User: The target is the ATP-dependent Clp protease adapter protein ClpS from Nostocales.

Target sequence: MSVETIEKRSTSRQLAPRYRVLLHNDDYNSMEYVVKVLMTTVTSITQPQAVSIMMEAHHNGLALVISCAQEHAEFYCETLTNHGLISTIEPDE

Starting antibody Fv, each chain numbered sequentially: VH: QVQLQQSGPELVRPGVSVKISCKGSGYTFTDRNMHWVKQSHAESLEWIGVIFLKRLDTNYNQKFKDKATMTVDISSSTAYLELARLTSEDSAIYYCARQFRGGQGMDYWGQGTLVTVSS VL: DIVMTQTPKFLLVSAGDKVTITCKASQSISKLLTWYQQKPGQSPKLLIYYASRRYTGVPDRFTGSGYGTDFTFTISTVQAEDLAVYFCQQESRRPVTFGGGTKVEIK

This is the structural model for those sequences.
């Protein structure tokens, strides 16, 4: 009895690409406001996590907010931007 | 299909005010921030400020804080720029421009509104 | 304010030439650098964002690169329709600032 192997069609859709949502430093918004927007936008983030993200962006210029599916990453990036923060997305390696 | 339609040209005398409109269509107006940009001549672009439509707040370039007032009417999907106490230095083309992504530019621009201040 | 120094101010080139424009920021802006094209009588059009990403519908001949303070915009094989003023822009820190523009003429 032989088994045919046809799993070569495409696996990219089965392995949904993930994206990093990044927060960039900005000197305009207060640290308290940045923490508030992070927590209200990405509801899974706790206050200590949001403070850590904000401090990393402040010190290093850039911080990882979350890694997630592309549609969620785009939503988070757009929402953070609409509240005056600087956010970008990049494919996760 | 995204379009930003601005009001027509203005010819005014020094000392008066003008109010420029920018109507957005083809997208959900409150999903994108709106910028205003001054072009005094072909190689001079200056950022006036941004309206954050989700928070209903503004941020101005300090250079323009006493000159420009940005407002919005959500129900008509229209942003406004009011310029006060005009002088000849305010003669320029004024653009509204929709935020693409944070820190990553503006993907749709209005056609521009020429303001000419004459004595 | 972050000063964006764009060079050259003017280029006269032949169709098929390579055009290179540089933009230098007075302090690091990471990759938060945008390039616009403004043809005569038109509004600016977004070409390149995040230093190197082409906006939708932008031809492959337009490329960008750079990080931090030094950025480069290239038209690999310039065409007659590329006659325009090109601007860089940063939004890493407010106020948003633009380069002084590069006028590209084709002859």
């Amino acid at each position: 009895m032989s088994v045919e192997t046809i799993e070569k069609r495409s696996t990219s859709r089965q392995l949904a690409p993930r994206y990093r949502v990044l927060l960039h430093n900005d000197d305009y918004n207060s640290m308290e406001y940045v923490v508030k927007v992070l927590m209200t936008t990405v509801t899974s983030i706790t206050q200590p996590q949001a403070v850590s993200i904000m401090m990393e962006a402040h010190h290093n210029g850039l911080a990882l907010v979350i890694s997630c599916a592309q549609e969620h990453a785009e939503f988070y990036c757009e929402t953070l931007t609409n509240h005056g923060l600087i956010s970008t997305i990049e494919p996760d390696e | 299909q995204v379009q930003l339609q601005q009001s027509g040209p203005e010819l005014v005398r020094p000392g008066v005010s003008v109010k420029i409109s920018c109507k957005g269509s083809g997208y959900t107006f409150t999903d994108r921030n709106m910028h205003w940009v001054k072009q005094s001549h072909a190689e001079s672009l200056e950022w006036i400020g941004v309206i954050f439509l989700k928070r209903l707040d503004t941020n101005y370039n300090q250079k323009f804080k006493d000159k420009a007032t940005m407002t919005v009417d959500i129900s008509s999907s229209t942003a406004y720029l009011e310029l006060a106490r005009l002088t000849s230095e305010d003669s320029a083309i004024y653009y509204c421009a929709r935020q693409f992504r944070g820190g990553q530019g503006m993907d749709y621009w209005g056609q521009g509104t020429l303001v000419t201040v004459s004595s | 304010d972050i000063v964006m120094t764009q060079t050259p101010k003017f280029l006269l080139v032949s169709a098929g030439d390579k055009v290179t424009i540089t933009c230098k920021a007075s302090q690091s802006i990471s990759k938060l650098l945008t390039w616009y094209q403004q043809k005569p009588g038109q509004s600016p059009k977004l070409l390149i964002y995040y230093a190197s990403r082409r906006y939708t519908g932008v031809p492959d001949r337009f490329t960008g690169s750079g990080y931090g303070t030094d950025f480069t915009f290239t038209i690999s094989t310039v065409q007659a329709e590329d006659l325009a003023v090109y601007f860089c822009q940063q939004e890493s820190r407010r106020p948003v600032t633009f380069g002084g523009g590069t006028k590209v003429e084709i002859k």

Advisor: All structures and binding outcomes here are computed from models of the complex, not measured.

User: With light-chain L32F, is the binder predicted to hold the target as well as before?

Advisor: Yes, and even better. Leucine lies against target H24 and I86, while phenylalanine keeps H24 and trades I86 for L22, T88 and E90. Nearby contacts shift too, with light-chain S92 now hydrogen-bonding to target H24. The broad ring probably covers this strand surface more fully. This variant becomes the incumbent, the design to beat.

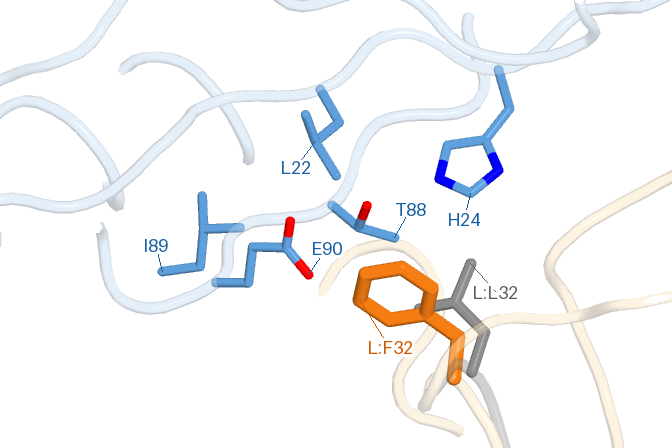
Light-chain L32F near target L22, H24, T88 and E90, with the old side chain gray, the new one orange and target residues blue. These views use one predicted model apiece and draw its polar contacts as dashes; the text counts only contacts that most of the models share.

User: Does heavy-chain R55G improve predicted binding?

Advisor: No, it makes it far worse. Arginine hydrogen-bonds to target N29 and the H83 backbone and rests against Y33. Glycine has no side chain to do this, and the model finds no reliable placement for the variant.

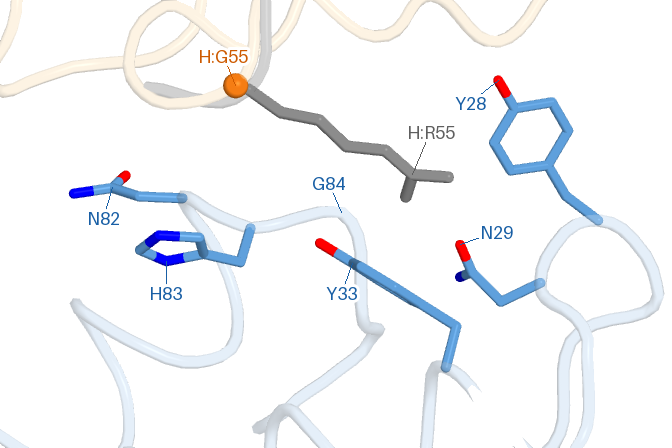
Heavy-chain R55G, overlaid on the earlier pose, near target N29, Y33 and H83.

User: After heavy-chain G102N, does predicted binding go down?

Advisor: Yes, steeply. Glycine only grazes target C77, T81, S87 and T88, yet with asparagine the complex has no convincing arrangement. The loop may need glycine's small size or backbone freedom.

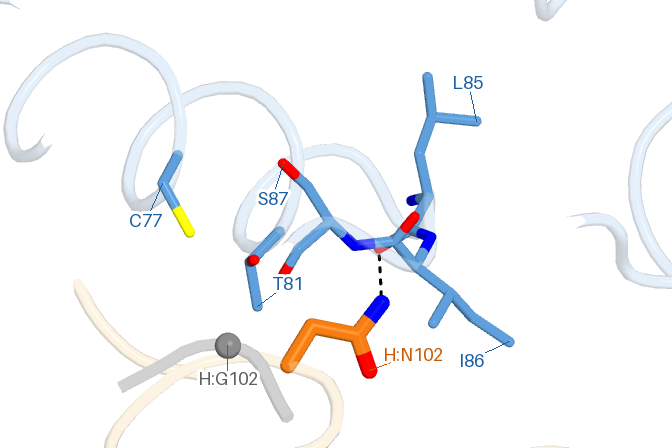
Heavy-chain G102N near target C77, T81 and S87.

User: Can light-chain R53N be regarded as beneficial?

Advisor: No, it is predicted to be inconsequential. Arginine just brushes target Y19 and P91, and asparagine makes no lasting contact, so little seems to be at stake. The incumbent keeps R53.

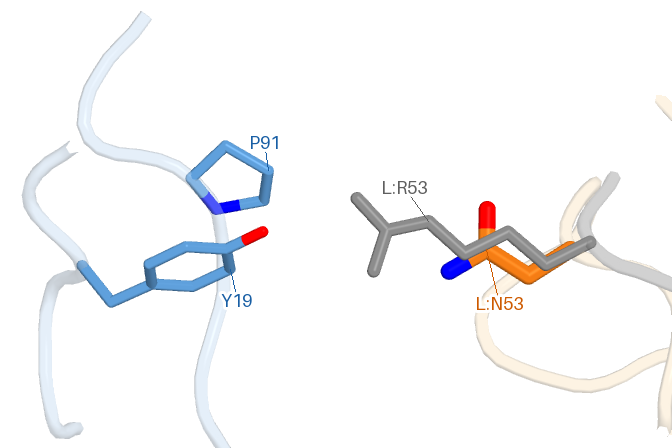
Light-chain R53N near target Y19 and P91.

User: Can light-chain S30Y out-bind the incumbent?

Advisor: Yes, in the model it can. Serine scarcely reaches target E90, whereas tyrosine lies against L62 and hydrogen-bonds to the N60 backbone. Its length apparently brings more of the target within reach. Y30 joins F32 in the incumbent.

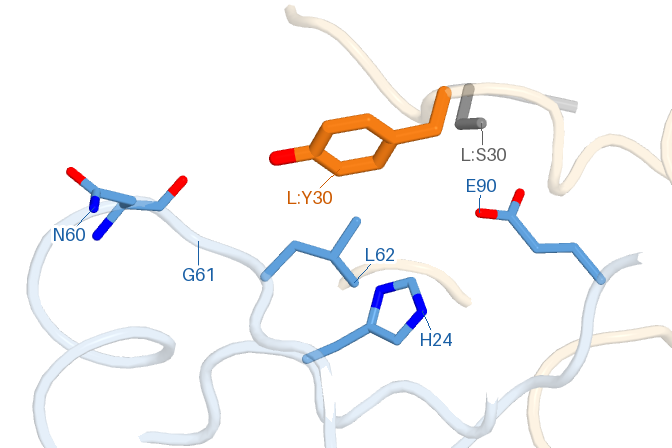
Light-chain S30Y near target N60, L62 and E90.

User: Claim: heavy-chain R55K gives a better binder than the incumbent. Agree or disagree?

Advisor: Disagree; it is predicted to bind worse. Lysine keeps the hydrogen bond to target N29 and the packing against Y33 and H83, but loses the bond to the H83 backbone. Charge alone seems insufficient, perhaps because arginine's longer, flat-ended side chain offers more ways to hydrogen-bond.

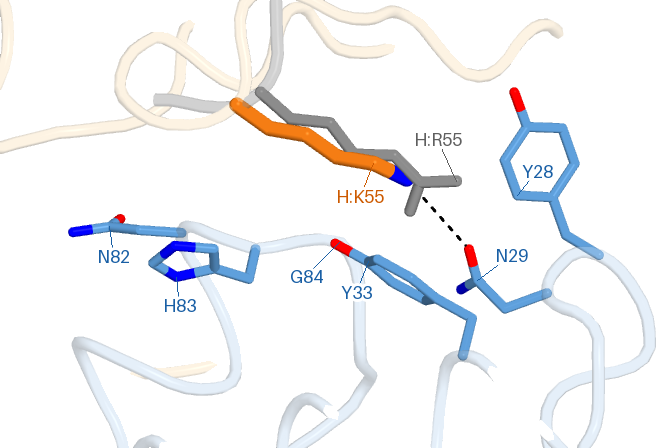
Heavy-chain R55K near target N29, Y33 and H83.

User: Does the heavy-chain Q104L variant hold on as well as the incumbent?

Advisor: Yes, and the prediction is better still. Glutamine skims target T88 and I89, while leucine settles against I86, a natural hydrophobic partner. Heavy-chain R32 and R101 also pick up target E78, and heavy-chain F52 meets Y28. Meanwhile heavy-chain R55 loses its bond to target H83, and light-chain Y50 lets go of E90. The gain may reflect this wider resettling as well. L104 is carried forward.

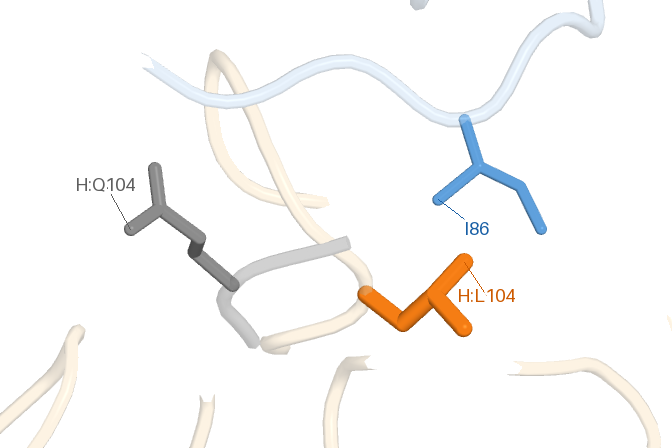
Heavy-chain Q104L near target I86, with the old binder overlaid on the new pose.

User: Does heavy-chain G102P make the binder stick better?

Advisor: No, predicted binding becomes much worse. Glycine lightly touches target C77, T81 and S87, and proline leaves no dependable pose. Its ring adds bulk and restricts the backbone, either of which could upset this loop.

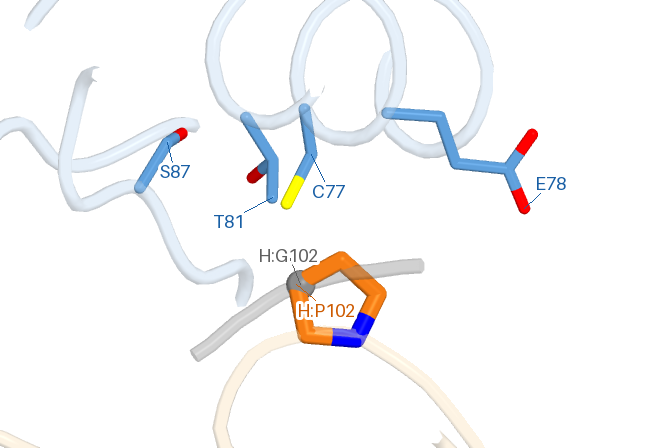
Heavy-chain G102P near target C77, T81 and S87.

User: Does binding fall after light-chain R94G?

Advisor: Yes, it is predicted to fall sharply. Arginine forms a salt bridge with target D26, hydrogen-bonds to the G84 backbone and leans on I86. Removing that side chain probably removes an anchor, and the model cannot place the binder with any certainty.

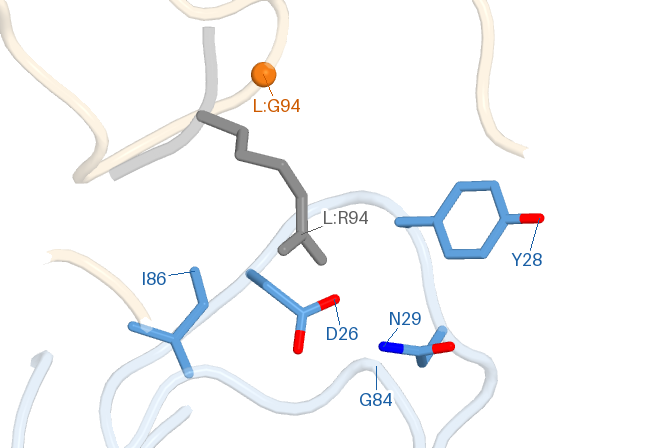
Light-chain R94G near target D26, G84 and I86.

User: Is heavy-chain R32L beneficial for engaging the target?

Advisor: No, it is predicted to be strongly detrimental. The salt bridge to target E78 disappears, and leucine merely grazes N82. Heavy-chain R55 regains its bond to the target H83 backbone, but this spot still seems to need a positive charge.

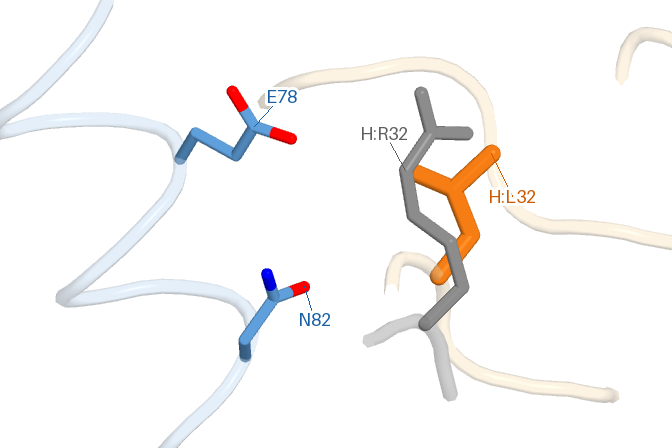
Heavy-chain R32L near target E78 and N82.

User: Can light-chain R94K beat the incumbent?

Advisor: No, it falls short in the prediction. Lysine preserves the contacts with target D26, G84 and I86, and adds packing against D26 and Y28. However, heavy-chain F52, D57 and T58 all lose target Y28, which bonds to the heavy-chain Y60 backbone instead. The cost may lie in this disturbance around the tyrosine.

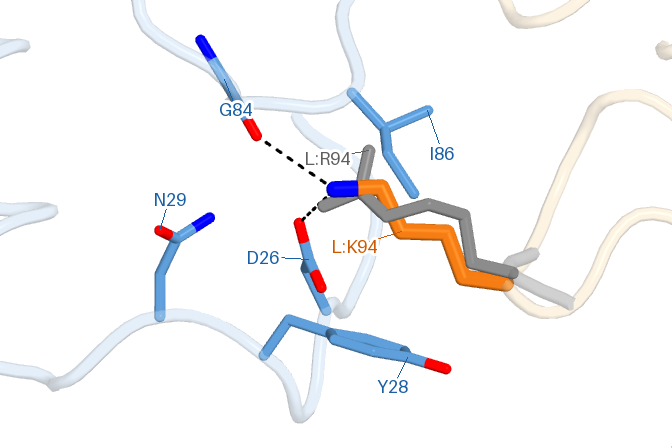
Light-chain R94K near target D26, Y28, G84 and I86.

User: Claim: heavy-chain D31E improves on the incumbent. Agree or disagree?

Advisor: Disagree; predicted binding is about equal. Both residues hydrogen-bond to target N82 through their own backbone, so side-chain length probably matters little. Light-chain R93 loses its salt bridge to target D27 without evident cost. D31 stays.

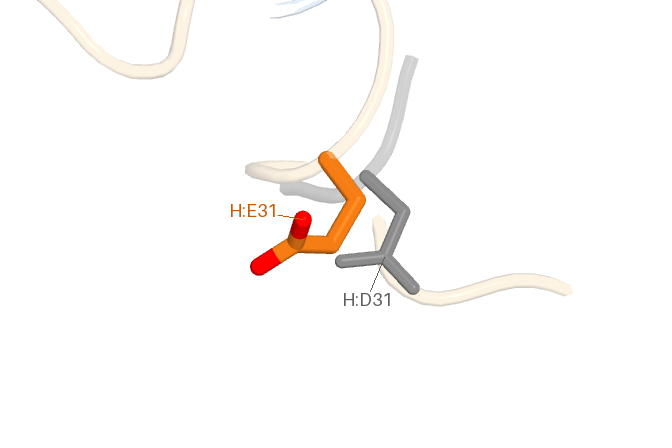
Heavy-chain D31E, with no target residue close enough to be drawn.

User: With heavy-chain G102Y, does the binder hold on as well as before?

Advisor: No, it is predicted to hold far less well. Tyrosine replaces glycine's faint contacts with packing against target E74, C77 and I89. Heavy-chain R101 takes over the salt bridge to target E78 from heavy-chain R32, and light-chain F32 loses target L62. Given asparagine and proline too, this position appears to suit glycine even when a substitute finds new contacts.

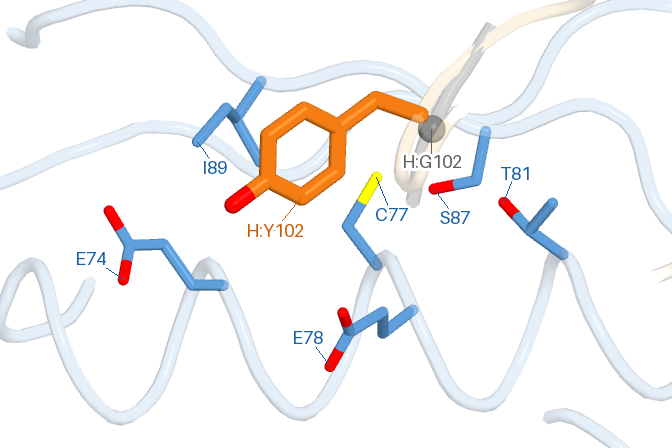
Heavy-chain G102Y near target E74, C77 and I89.

User: Does heavy-chain R55L strengthen binding?

Advisor: No, it greatly weakens it in the model. Leucine touches target H83 but gives up the N29 hydrogen bond and the Y33 packing. Heavy-chain D31 and R32 also lose target N82 and E78, respectively. Since lysine costs less than leucine or glycine, a long hydrogen-bond donor seems important here.

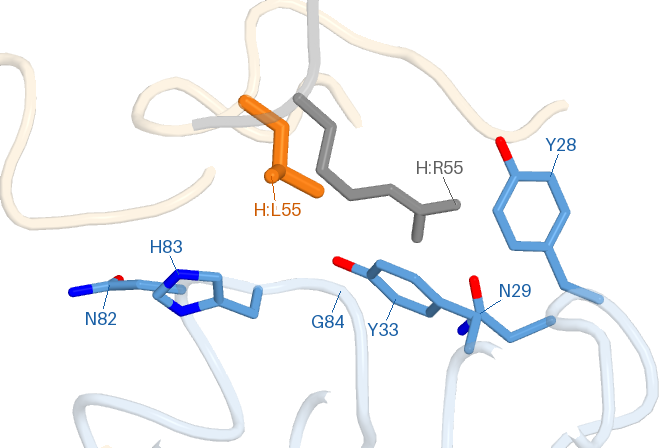
Heavy-chain R55L near target N29, Y33 and H83.

User: Does predicted binding drop after light-chain Y30R?

Advisor: No, it stays level. Arginine still lies against target L62 and swaps the N60 backbone bond for a salt bridge with E90, though it sits near the target's positive R20. Light-chain F32 loses target L62, and light-chain R93 loses D27. Gains and losses plausibly cancel, and Y30 stays.

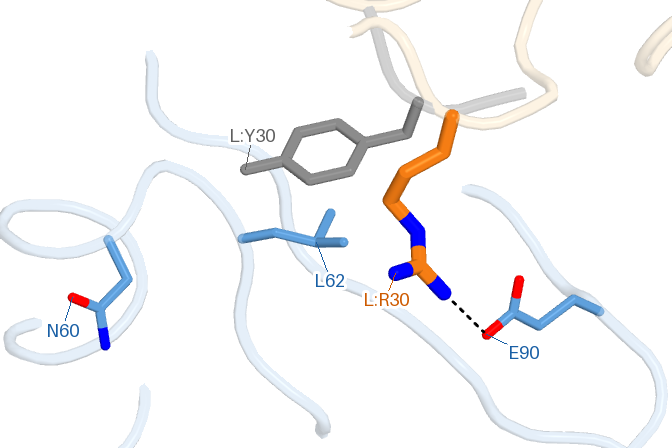
Light-chain Y30R near target N60, L62 and E90.

User: Can heavy-chain G103D be considered beneficial?

Advisor: No, the prediction is severely detrimental. Glycine shares a backbone-to-backbone hydrogen bond with target S87, and with aspartate no credible pose emerges. Such a close approach probably leaves little room for a charged side chain.

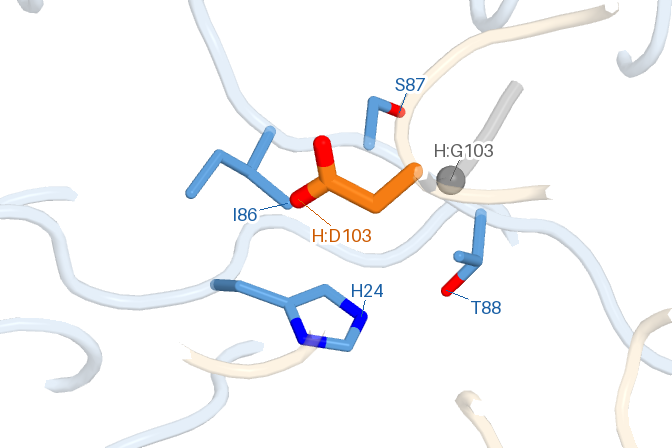
Heavy-chain G103D, overlaid on the earlier pose, near target I86, S87 and T88.

User: Which design is best overall, and what does this target want?

Advisor: The best carries light-chain L32F and S30Y with heavy-chain Q104L. It is predicted to bind far better than the start, with a confidently modelled interface.

Its sequence is: VH: QVQLQQSGPELVRPGVSVKISCKGSGYTFTDRNMHWVKQSHAESLEWIGVIFLKRLDTNYNQKFKDKATMTVDISSSTAYLELARLTSEDSAIYYCARQFRGGLGMDYWGQGTLVTVSS VL: DIVMTQTPKFLLVSAGDKVTITCKASQSIYKFLTWYQQKPGQSPKLLIYYASRRYTGVPDRFTGSGYGTDFTFTISTVQAEDLAVYFCQQESRRPVTFGGGTKVEIK

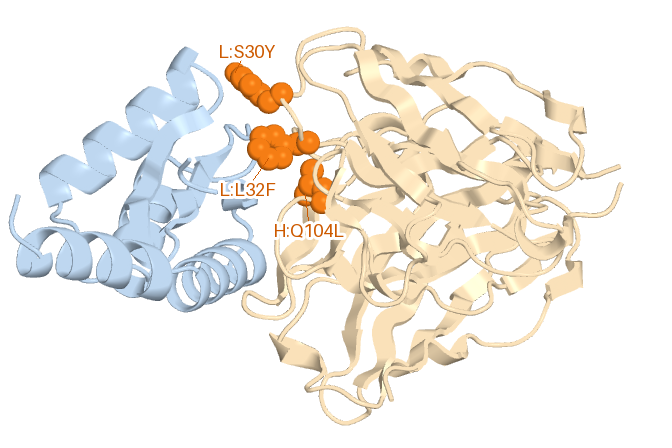
The whole final complex, with the target pale blue, the binder pale orange and the changed side chains as orange spheres.

The predictions favor fuller packing on the target's strands and the adjoining loop: an aromatic at light-chain 32 against target L22, H24, L62 and T88, a long side chain such as tyrosine or arginine at light-chain 30 against target L62, and leucine at heavy-chain 104 against target I86.

They also favor arginine at heavy-chain 32 for target E78, at heavy-chain 55 for target N29 and Y33, and at light-chain 94 for target D26 and G84. Light-chain 53 and heavy-chain 31 tolerate the changes tried, without gain.

They argue against removing those key arginines, against lysine as a stand-in at heavy-chain 55 or light-chain 94, and against replacing heavy-chain G102 or G103, where the loop runs close to the target and seems to need the smallest residue.